# Designing a minibinder against an Aeromonas DUF6630 family protein

The target was a DUF6630 family protein from Aeromonas.

Target sequence: MVYVERRRKKWLLSILLSPLPEEIRAGRLNALMNTHAGELQGGIVSALVEFNSDEHWMCLNIDWRDVEEVELQGNALADIHGIKEHFICSEPGEDTSVWHMLVRYDLWLQARGYEVVLWDIDADQYTGFICRTDVLDKLLNEGRKLGLAMVKLDHVNEQ

Starting binder sequence: VKKKLSRKERVQLFQKKLLVQIEIKKMKKRIAESGGDDDDSDEDREYLRKLRRALRRLNEKLAQ

In silico complex, binder last:
Amino acid sequence: MVYVERRRKKWLLSILLSPLPEEIRAGRLNALMNTHAGELQGGIVSALVEFNSDEHWMCLNIDWRDVEEVELQGNALADIHGIKEHFICSEPGEDTSVWHMLVRYDLWLQARGYEVVLWDIDADQYTGFICRTDVLDKLLNEGRKLGLAMVKLDHVNEQ
Amino acid sequence: VKKKLSRKERVQLFQKKLLVQIEIKKMKKRIAESGGDDDDSDEDREYLRKLRRALRRLNEKLAQ
């Protein structure tokens, strides 16, 4: 039903766009409410990535080769979500992968009521966000109904 | 000797790569749903070719 779909979409966007600065959040939400379902995921990711900067990260986007980016991007995201502690990577071993670091980051987040969620886009890169554990299952279910491909990190096999 | 990318430059290129990958996936679906034989499909296939060239160029820059 169209009206049920709009309420679901509005709720979902309010969660996903919450990291954006307040002064632009409503405008981006309104623009995405008018975005066709087939283009919605790309629109959400684009809106978040456009505002990534050295100090403000709205979306993880990590090459499988860039182990150091997990701590850098992860802590910028934690800051935006109001987590006042930083994830500290003890000196990574020679064989430590981005996957291993993401799993450690996810465990650190879970102790703080958050989890990593990945956009299902490409096997050789990790694109995603963090979300409060208490809303995550509903977010994933509603996102799937809107055609969004989101998955919990701990439900993904190592890549 | 080619210039080595800074962290900021590499991150920006990787973000652009993500957006191109999303657009490619969308265009592949659109072409498959259309059956591929009309004038609109020819425009879609040309756009997909342009997106694939953009992705190749981004991958070349990121390999440096």
């Amino acid at each position: 039903m169209v009206y049920v779909e709009r309420r679901r979409k509005k709720w979902l966007l309010s969660i996903l766009l919450s990291p954006l600065p307040e002064e632009i959040r409503a405008g981006r939400l309104n623009a995405l409410m008018n975005t066709h379902a087939g283009e919605l995921q790309g629109g959400i990711v684009s809106a978040l990535v456009e505002f990534n900067s050295d100090e403000h990260w709205m979306c993880l986007n990590i090459d499988w080769r860039d182990v150091e980016e997990v701590e850098l991007q992860g802590n910028a995201l934690a800051d935006i979500h109001g987590i006042k502690e930083h994830f500290i990577c003890s000196e990574p071993g020679e064989d430590t992968s981005v996957w291993h670091m993401l799993v450690r980051y996810d465990l650190w987040l879970q102790a703080r009521g958050y989890e990593v969620v990945l956009w299902d886009i490409d096997a050789d890169q990790y694109t995603g966000f963090i979300c409060r554990t208490d809303v995550l299952d509903k977010l994933l279910n509603e996102g799937r109904k809107l055609g969004l491909a989101m998955v919990k990190l701990d439900h993904v096999n190592e890549q | 000797v080619k210039k080595k990318l800074s962290r900021k430059e590499r991150v920006q290129l990787f973000q652009k790569k993500l957006l191109v990958q999303i657009e490619i996936k969308k265009m592949k679906k659109r072409i498959a749903e259309s059956g591929g034989d009309d004038d609109d499909s020819d425009e879609d296939r040309e756009y997909l070719r342009k997106l694939r060239r953009a992705l190749r160029r981004l991958n070349e820059k990121l390999a440096q």

All structures and binding outcomes described here were predicted by computation, and none was measured.

## The acidic patch and the binder's second helix

The first variant, p.Arg7Lys + p.Phe14Gln, came out behind the starting design, which remained the template, the best design so far. In the binder's first helix, Arg7 had formed a salt bridge with target Glu69 and touched Leu72. Phe14 had rested against target Asn61, Ile62, Asp63 and Gln125, with a backbone hydrogen bond to Asn61. The variant could not be placed reliably, and the loss could not be assigned to either mutation.

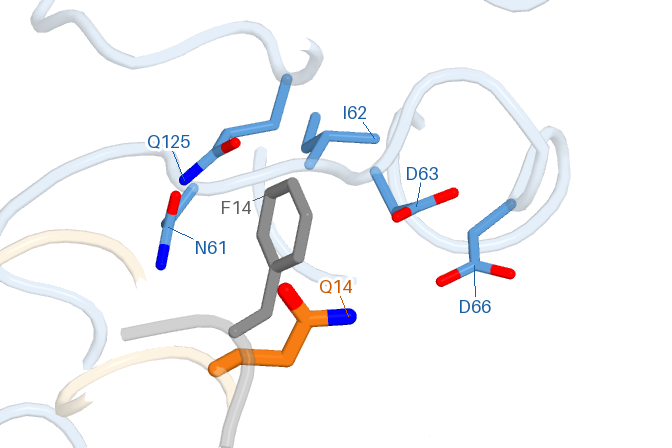
The p.Phe14Gln site near target Asn61, Ile62, Asp63 and Gln125, with the old side chain gray, the new one orange and target residues blue. Only one of the repeated predictions is pictured each time, with dashes for its possible hydrogen bonds; only those that persist from model to model count as bonds in the text.

With p.Phe14Arg, the prediction was essentially unchanged. Arginine gave up the ring's packing but kept the backbone hydrogen bond and formed a salt bridge with target Asp66. Charge pairing may have compensated for the lost aromatic surface.

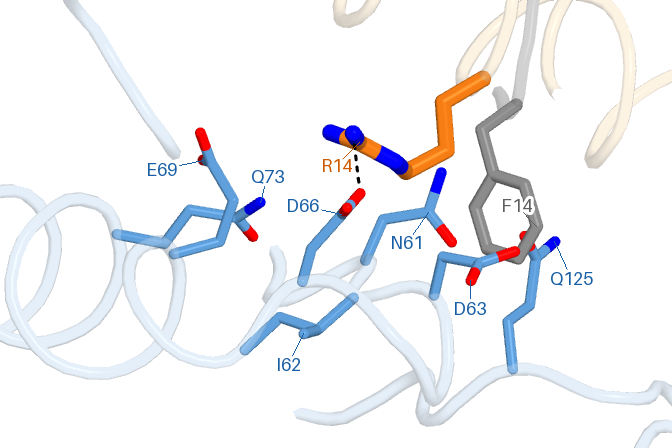
The p.Phe14Arg site with target Asn61, Asp63, Asp66 and their neighbors.

The p.Asp40Glu variant drew level with the template. This second-helix position made no lasting target contact with either acidic side chain.

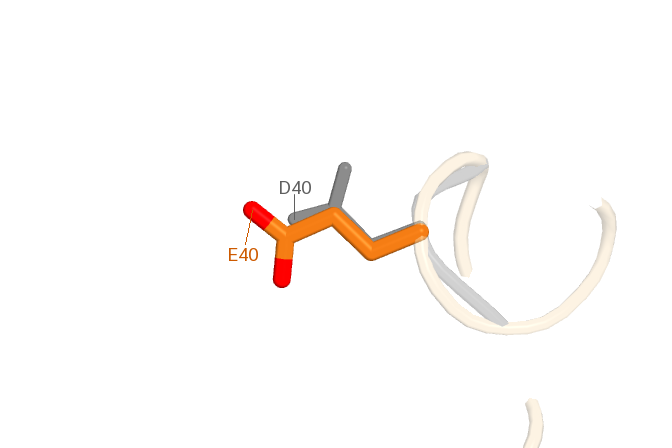
The p.Asp40Glu site, with the old binder overlaid on the new pose and no target residue nearby.

## Along the target's Gly42–Val49 helix

Predicted binding held steady with p.Lys26Asn. Lys26, late in the binder's first helix, had leaned against target Glu39, whereas the shorter asparagine only grazed that residue and Gly38. The lysine contact apparently contributed little.

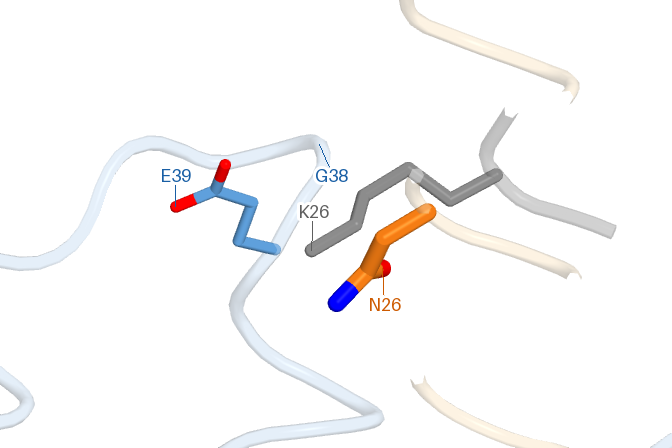
The p.Lys26Asn site beside target Gly38 and Glu39.

The p.Ile22Val variant also matched the template in the prediction. Ile22 had covered target Gly42 and Val45; valine, one carbon smaller, retained only Gly42. Meanwhile binder Leu18 reached target Val49. A slightly smaller hydrophobic side chain seemed acceptable here.

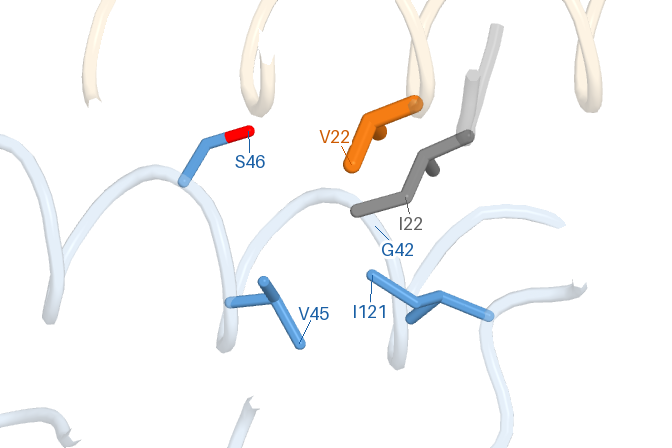
The p.Ile22Val site with target Gly42, Val45, Ser46 and Ile121.

For p.Leu18Glu, the result was a large predicted loss. Leu18, midway along the first helix, had nestled against target Val45 and Asn61, and the variant yielded no dependable binding mode. Burying a carboxylate beside valine probably cost both hydrophobic packing and favorable interactions with water.

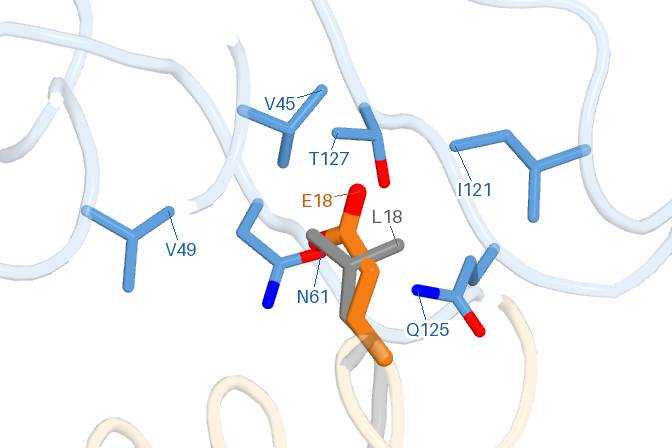
The p.Leu18Glu variant overlaid on the earlier pose, near target Val45, Val49 and Asn61.

The pair p.Leu19Thr + p.Ile22Asp came out far behind. Binder Leu19 had lain against target Ser46, next to the Ile22 contacts with Gly42 and Val45. The variant's placement was uncertain, but making both side chains smaller and more polar plausibly disrupted a continuous hydrophobic surface.

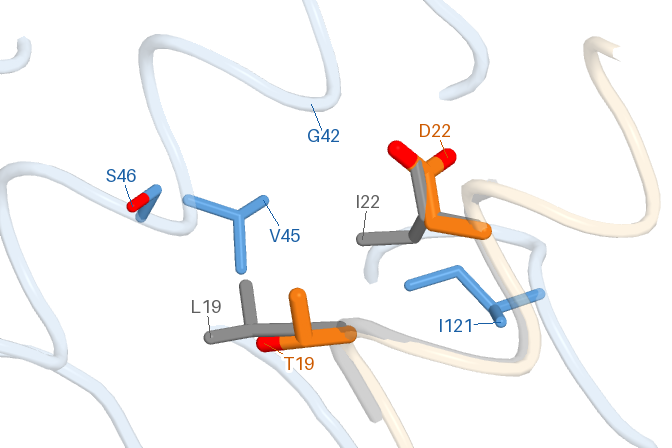
The p.Leu19Thr + p.Ile22Asp variant overlaid on the earlier pose, near target Gly42, Val45 and Ser46.

A much weaker binder was expected from p.Gln21Asn + p.Ile22Thr. Binder Gln21 had only brushed target Gln125, and no trustworthy pose emerged. Threonine resembles the tolerated valine in shape but carries a hydroxyl, so polarity at position 22 was a possible cause, although the accompanying mutation could not be excluded.

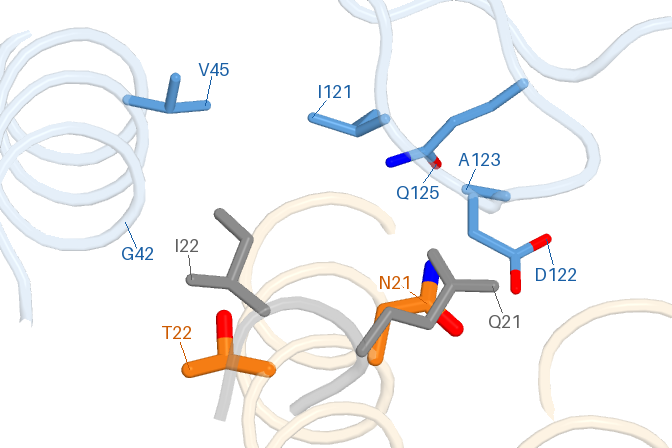
The p.Gln21Asn + p.Ile22Thr sites with target Gly42, Val45, Ala123 and Gln125.

Combining p.Leu18Ala + p.Ile22Tyr produced a large predicted loss, with no reliable placement. Both original binder residues had contacted target Val45. Alanine may have left a cavity, and tyrosine may have crowded the target helix at Gly42, but their effects were not separated.

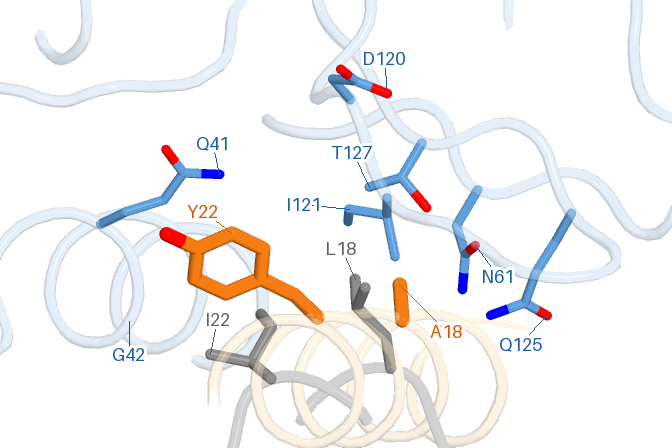
The p.Leu18Ala + p.Ile22Tyr sites with target Gly42, Asn61, Ile121 and Thr127.

## Beside the target's strands

The p.Gln21Asp variant brought no appreciable predicted change. Its aspartate lost the glancing contact with target Gln125, suggesting that this first-helix position lay at a forgiving edge of the interface.

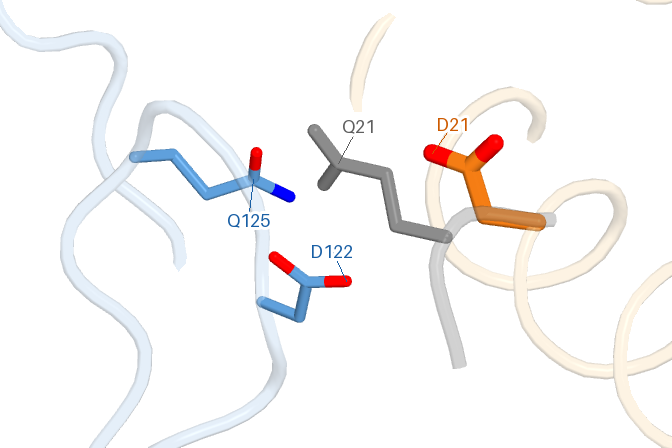
The p.Gln21Asp site near target Asp122 and Gln125.

With p.Gln15Asn, the design came out far ahead in the prediction and became the new template. Gln15, in the first helix, had touched target Val49 and hydrogen-bonded to Asn52 in a loop. Asparagine kept Val49, added Trp57 and hydrogen-bonded to Asn61 in a strand instead. Binder Lys8 also gained contact with target Asp54, and binder Leu18 with target Val49. An amide one methylene shorter seemingly reached a better partner and let the helix sit more snugly.

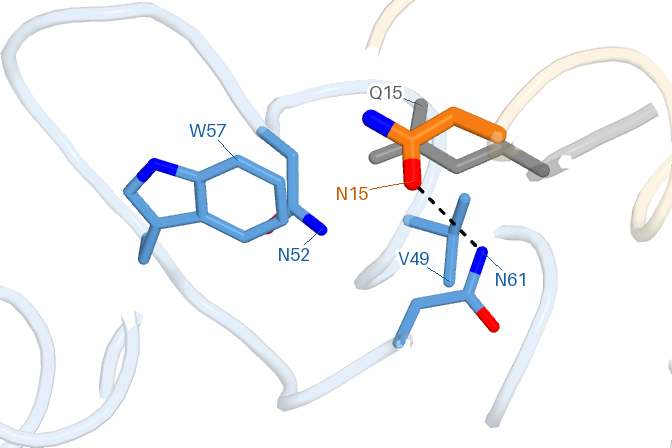
The p.Gln15Asn site among target Val49, Asn52, Trp57 and Asn61.

## The target's Gly38–Glu39 loop

Adding p.Lys29Phe + p.Asp44Tyr gave a predicted gain, and both mutations joined the template. Near the end of the first helix, Lys29 had scarcely reached target Gly38, whereas phenylalanine lay against Gly38 and Glu39. A flat ring can suit the exposed backbone around a glycine. Position 44, in the second helix, had no persistent target contact before or after. The ring at 29 offered the more direct explanation, but neither mutation was tested alone.

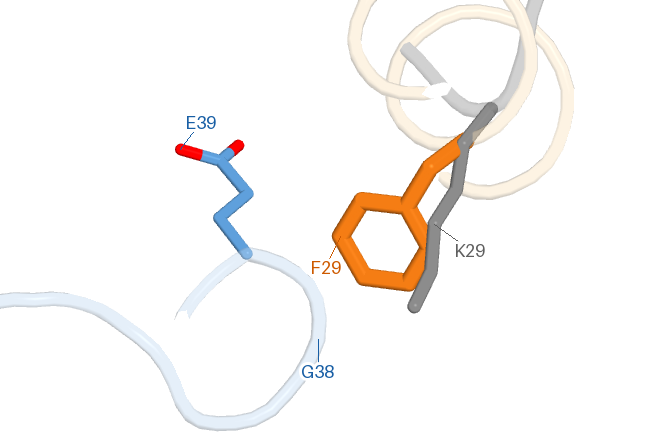
The p.Lys29Phe site beside target Gly38 and Glu39.

## Around target Asp66 and Glu69

On this template, p.Phe14Arg left the prediction about where it was. Arginine kept the backbone hydrogen bond to target Asn61 and formed salt bridges with Asp63 and Asp66, while binder Lys17 paired with target Asp124. However, the ring's broad packing disappeared, binder Lys8 lost its bridge to target Asp54, and binder Leu18 left target Val45. These changes appeared to cancel, and Phe14 stayed.

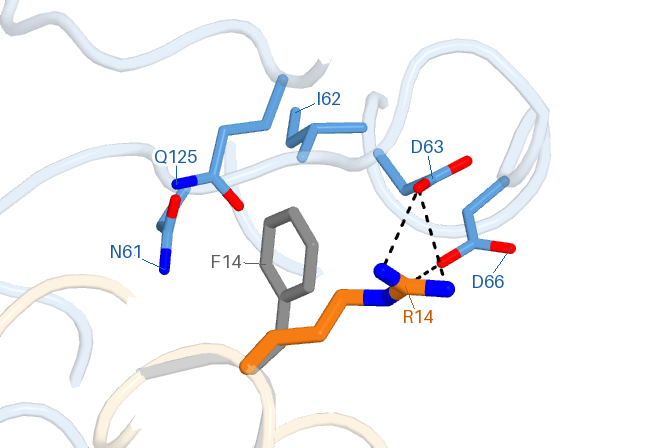
The p.Phe14Arg site with target Asn61, Ile62, Asp63, Asp66 and Gln125.

The p.Arg7Tyr + p.Arg10Leu variant fell far behind in the prediction. Tyrosine touched target Asp54 and hydrogen-bonded to Glu69, but could not reproduce the salt bridge. Leucine made no lasting contact where Arg10 had paired with target Asp66. Binder Phe14 also lost its packing against target Asn61 and Ile62. Removing positive charge from the start of the helix probably outweighed any relief of repulsion between binder Arg10 and target Arg65.

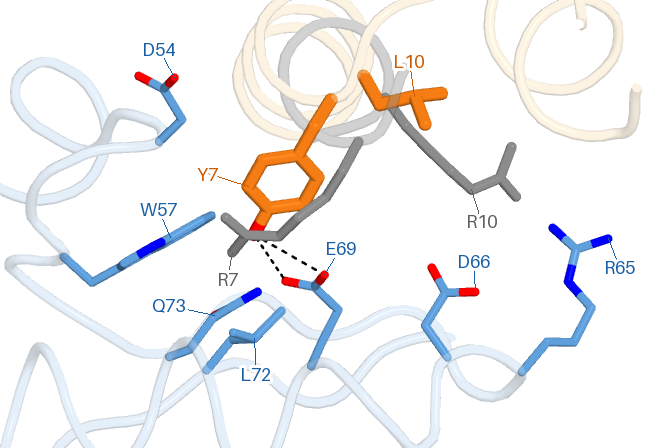
The p.Arg7Tyr + p.Arg10Leu sites with target Asp54, Arg65, Asp66 and Glu69.

Alone, p.Arg7Lys was expected to give a weaker binder. Lysine paired with target Glu68, abandoning arginine's contacts with Glu69 and Leu72. Charge alone therefore seemed insufficient: arginine's reach and flat guanidinium group may have fitted better. This mutation could also have contributed to the first variant's loss.

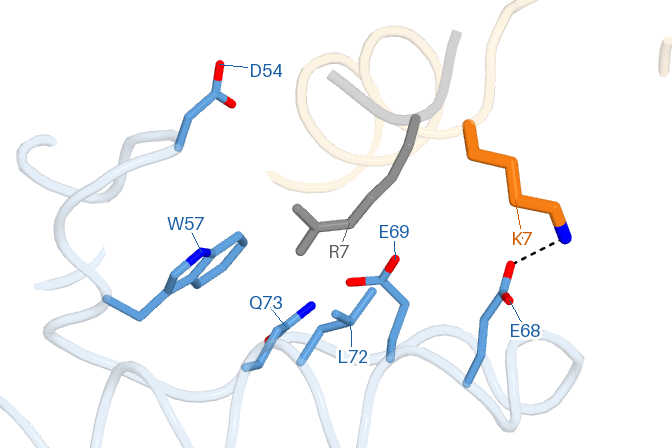
The p.Arg7Lys site near target Glu68, Glu69 and Leu72.

## Near target Glu39 and away from the interface

A large predicted loss followed p.Ile22Leu + p.Lys26Pro. Leucine preserved the contacts with target Gly42, Val45 and Ser46, and proline still touched Glu39. Yet binder Phe29 lost the target's Gly38–Glu39 loop, and binder Leu18 lost target Val45. Proline lacks the backbone NH needed for helical hydrogen bonding and may have distorted the helix, though leucine's different branching could also have mattered.

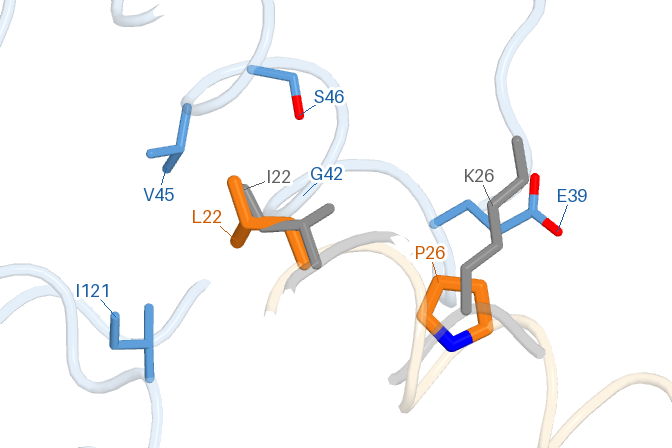
The p.Ile22Leu + p.Lys26Pro sites with target Glu39, Gly42, Val45 and Ser46.

The p.Lys26Ala variant was predicted to bind about as well as the template. Helix-friendly alanine still touched target Glu39. As with asparagine, neither lysine's length nor its charge appeared necessary.

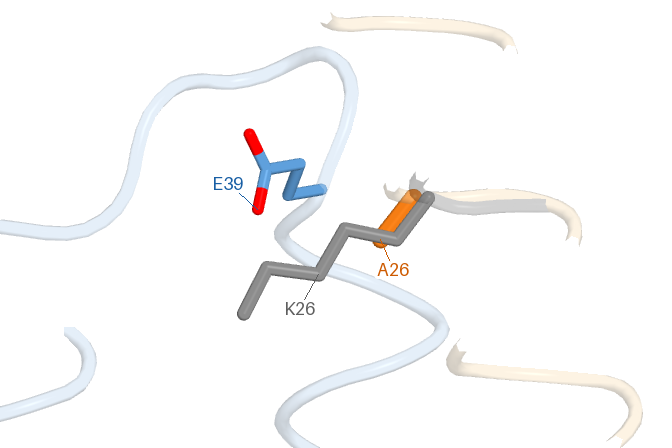
The p.Lys26Ala site beside target Glu39.

Neither a predicted gain nor a loss came from p.Arg45Lys. The swap preserved charge in the binder's second helix, and neither side chain engaged the target consistently.

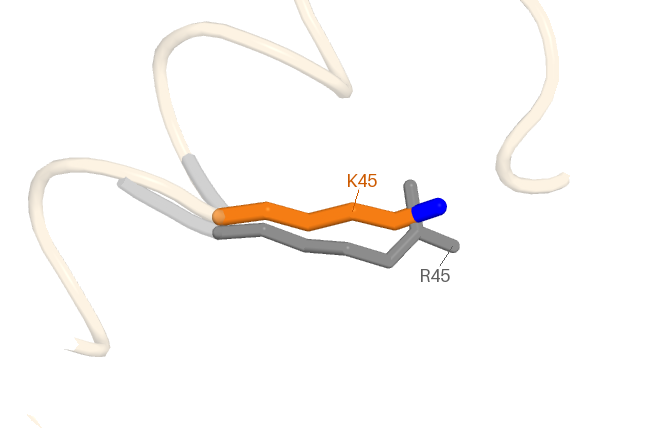
The p.Arg45Lys site, with no target residue close enough to be drawn.

## What this target wants from a binder

The best design carried p.Gln15Asn + p.Lys29Phe + p.Asp44Tyr and came out far ahead of the start, with a confidently predicted interface.

Final binder sequence: VKKKLSRKERVQLFNKKLLVQIEIKKMKFRIAESGGDDDDSDEYREYLRKLRRALRRLNEKLAQ

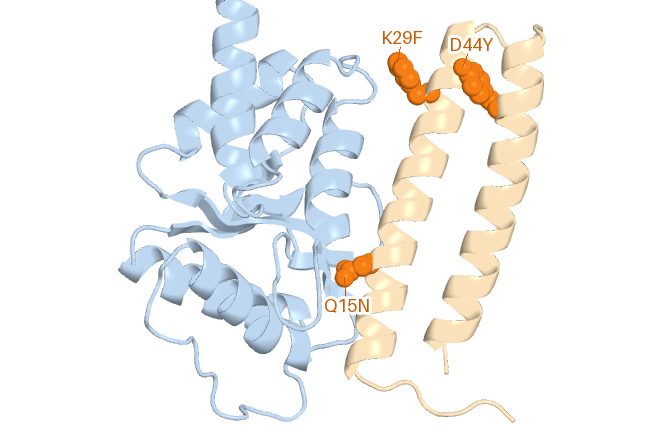
The final complex, with the target pale blue, the binder pale orange and the mutated side chains as orange spheres.

The predictions favored an unbroken first helix with hydrophobic side chains at binder positions 18, 19 and 22, covering target Gly42, Val45, Ser46 and Val49. Position 22 accepted isoleucine or valine. Asparagine at 15, hydrogen-bonded to target Asn61, gave the clearest single predicted gain, and position 14 accommodated phenylalanine or arginine.

At one end, the predictions favored binder Arg7 against target Glu69 and Leu72, with binder Lys8 and Arg10 pairing with target Asp54 and Asp66. At the other, they favored Phe29 over the target's Gly38–Glu39 loop, with the caveat that it arrived together with Tyr44. Binder positions 21, 26, 40 and 45 tolerated the single mutations tried.

The predictions argued against an acidic residue at 18 and lysine at 7. Paired mutations also cautioned against removing both arginines at 7 and 10, introducing polar residues or large size changes into the hydrophobic stretch, and placing proline within the binding helix.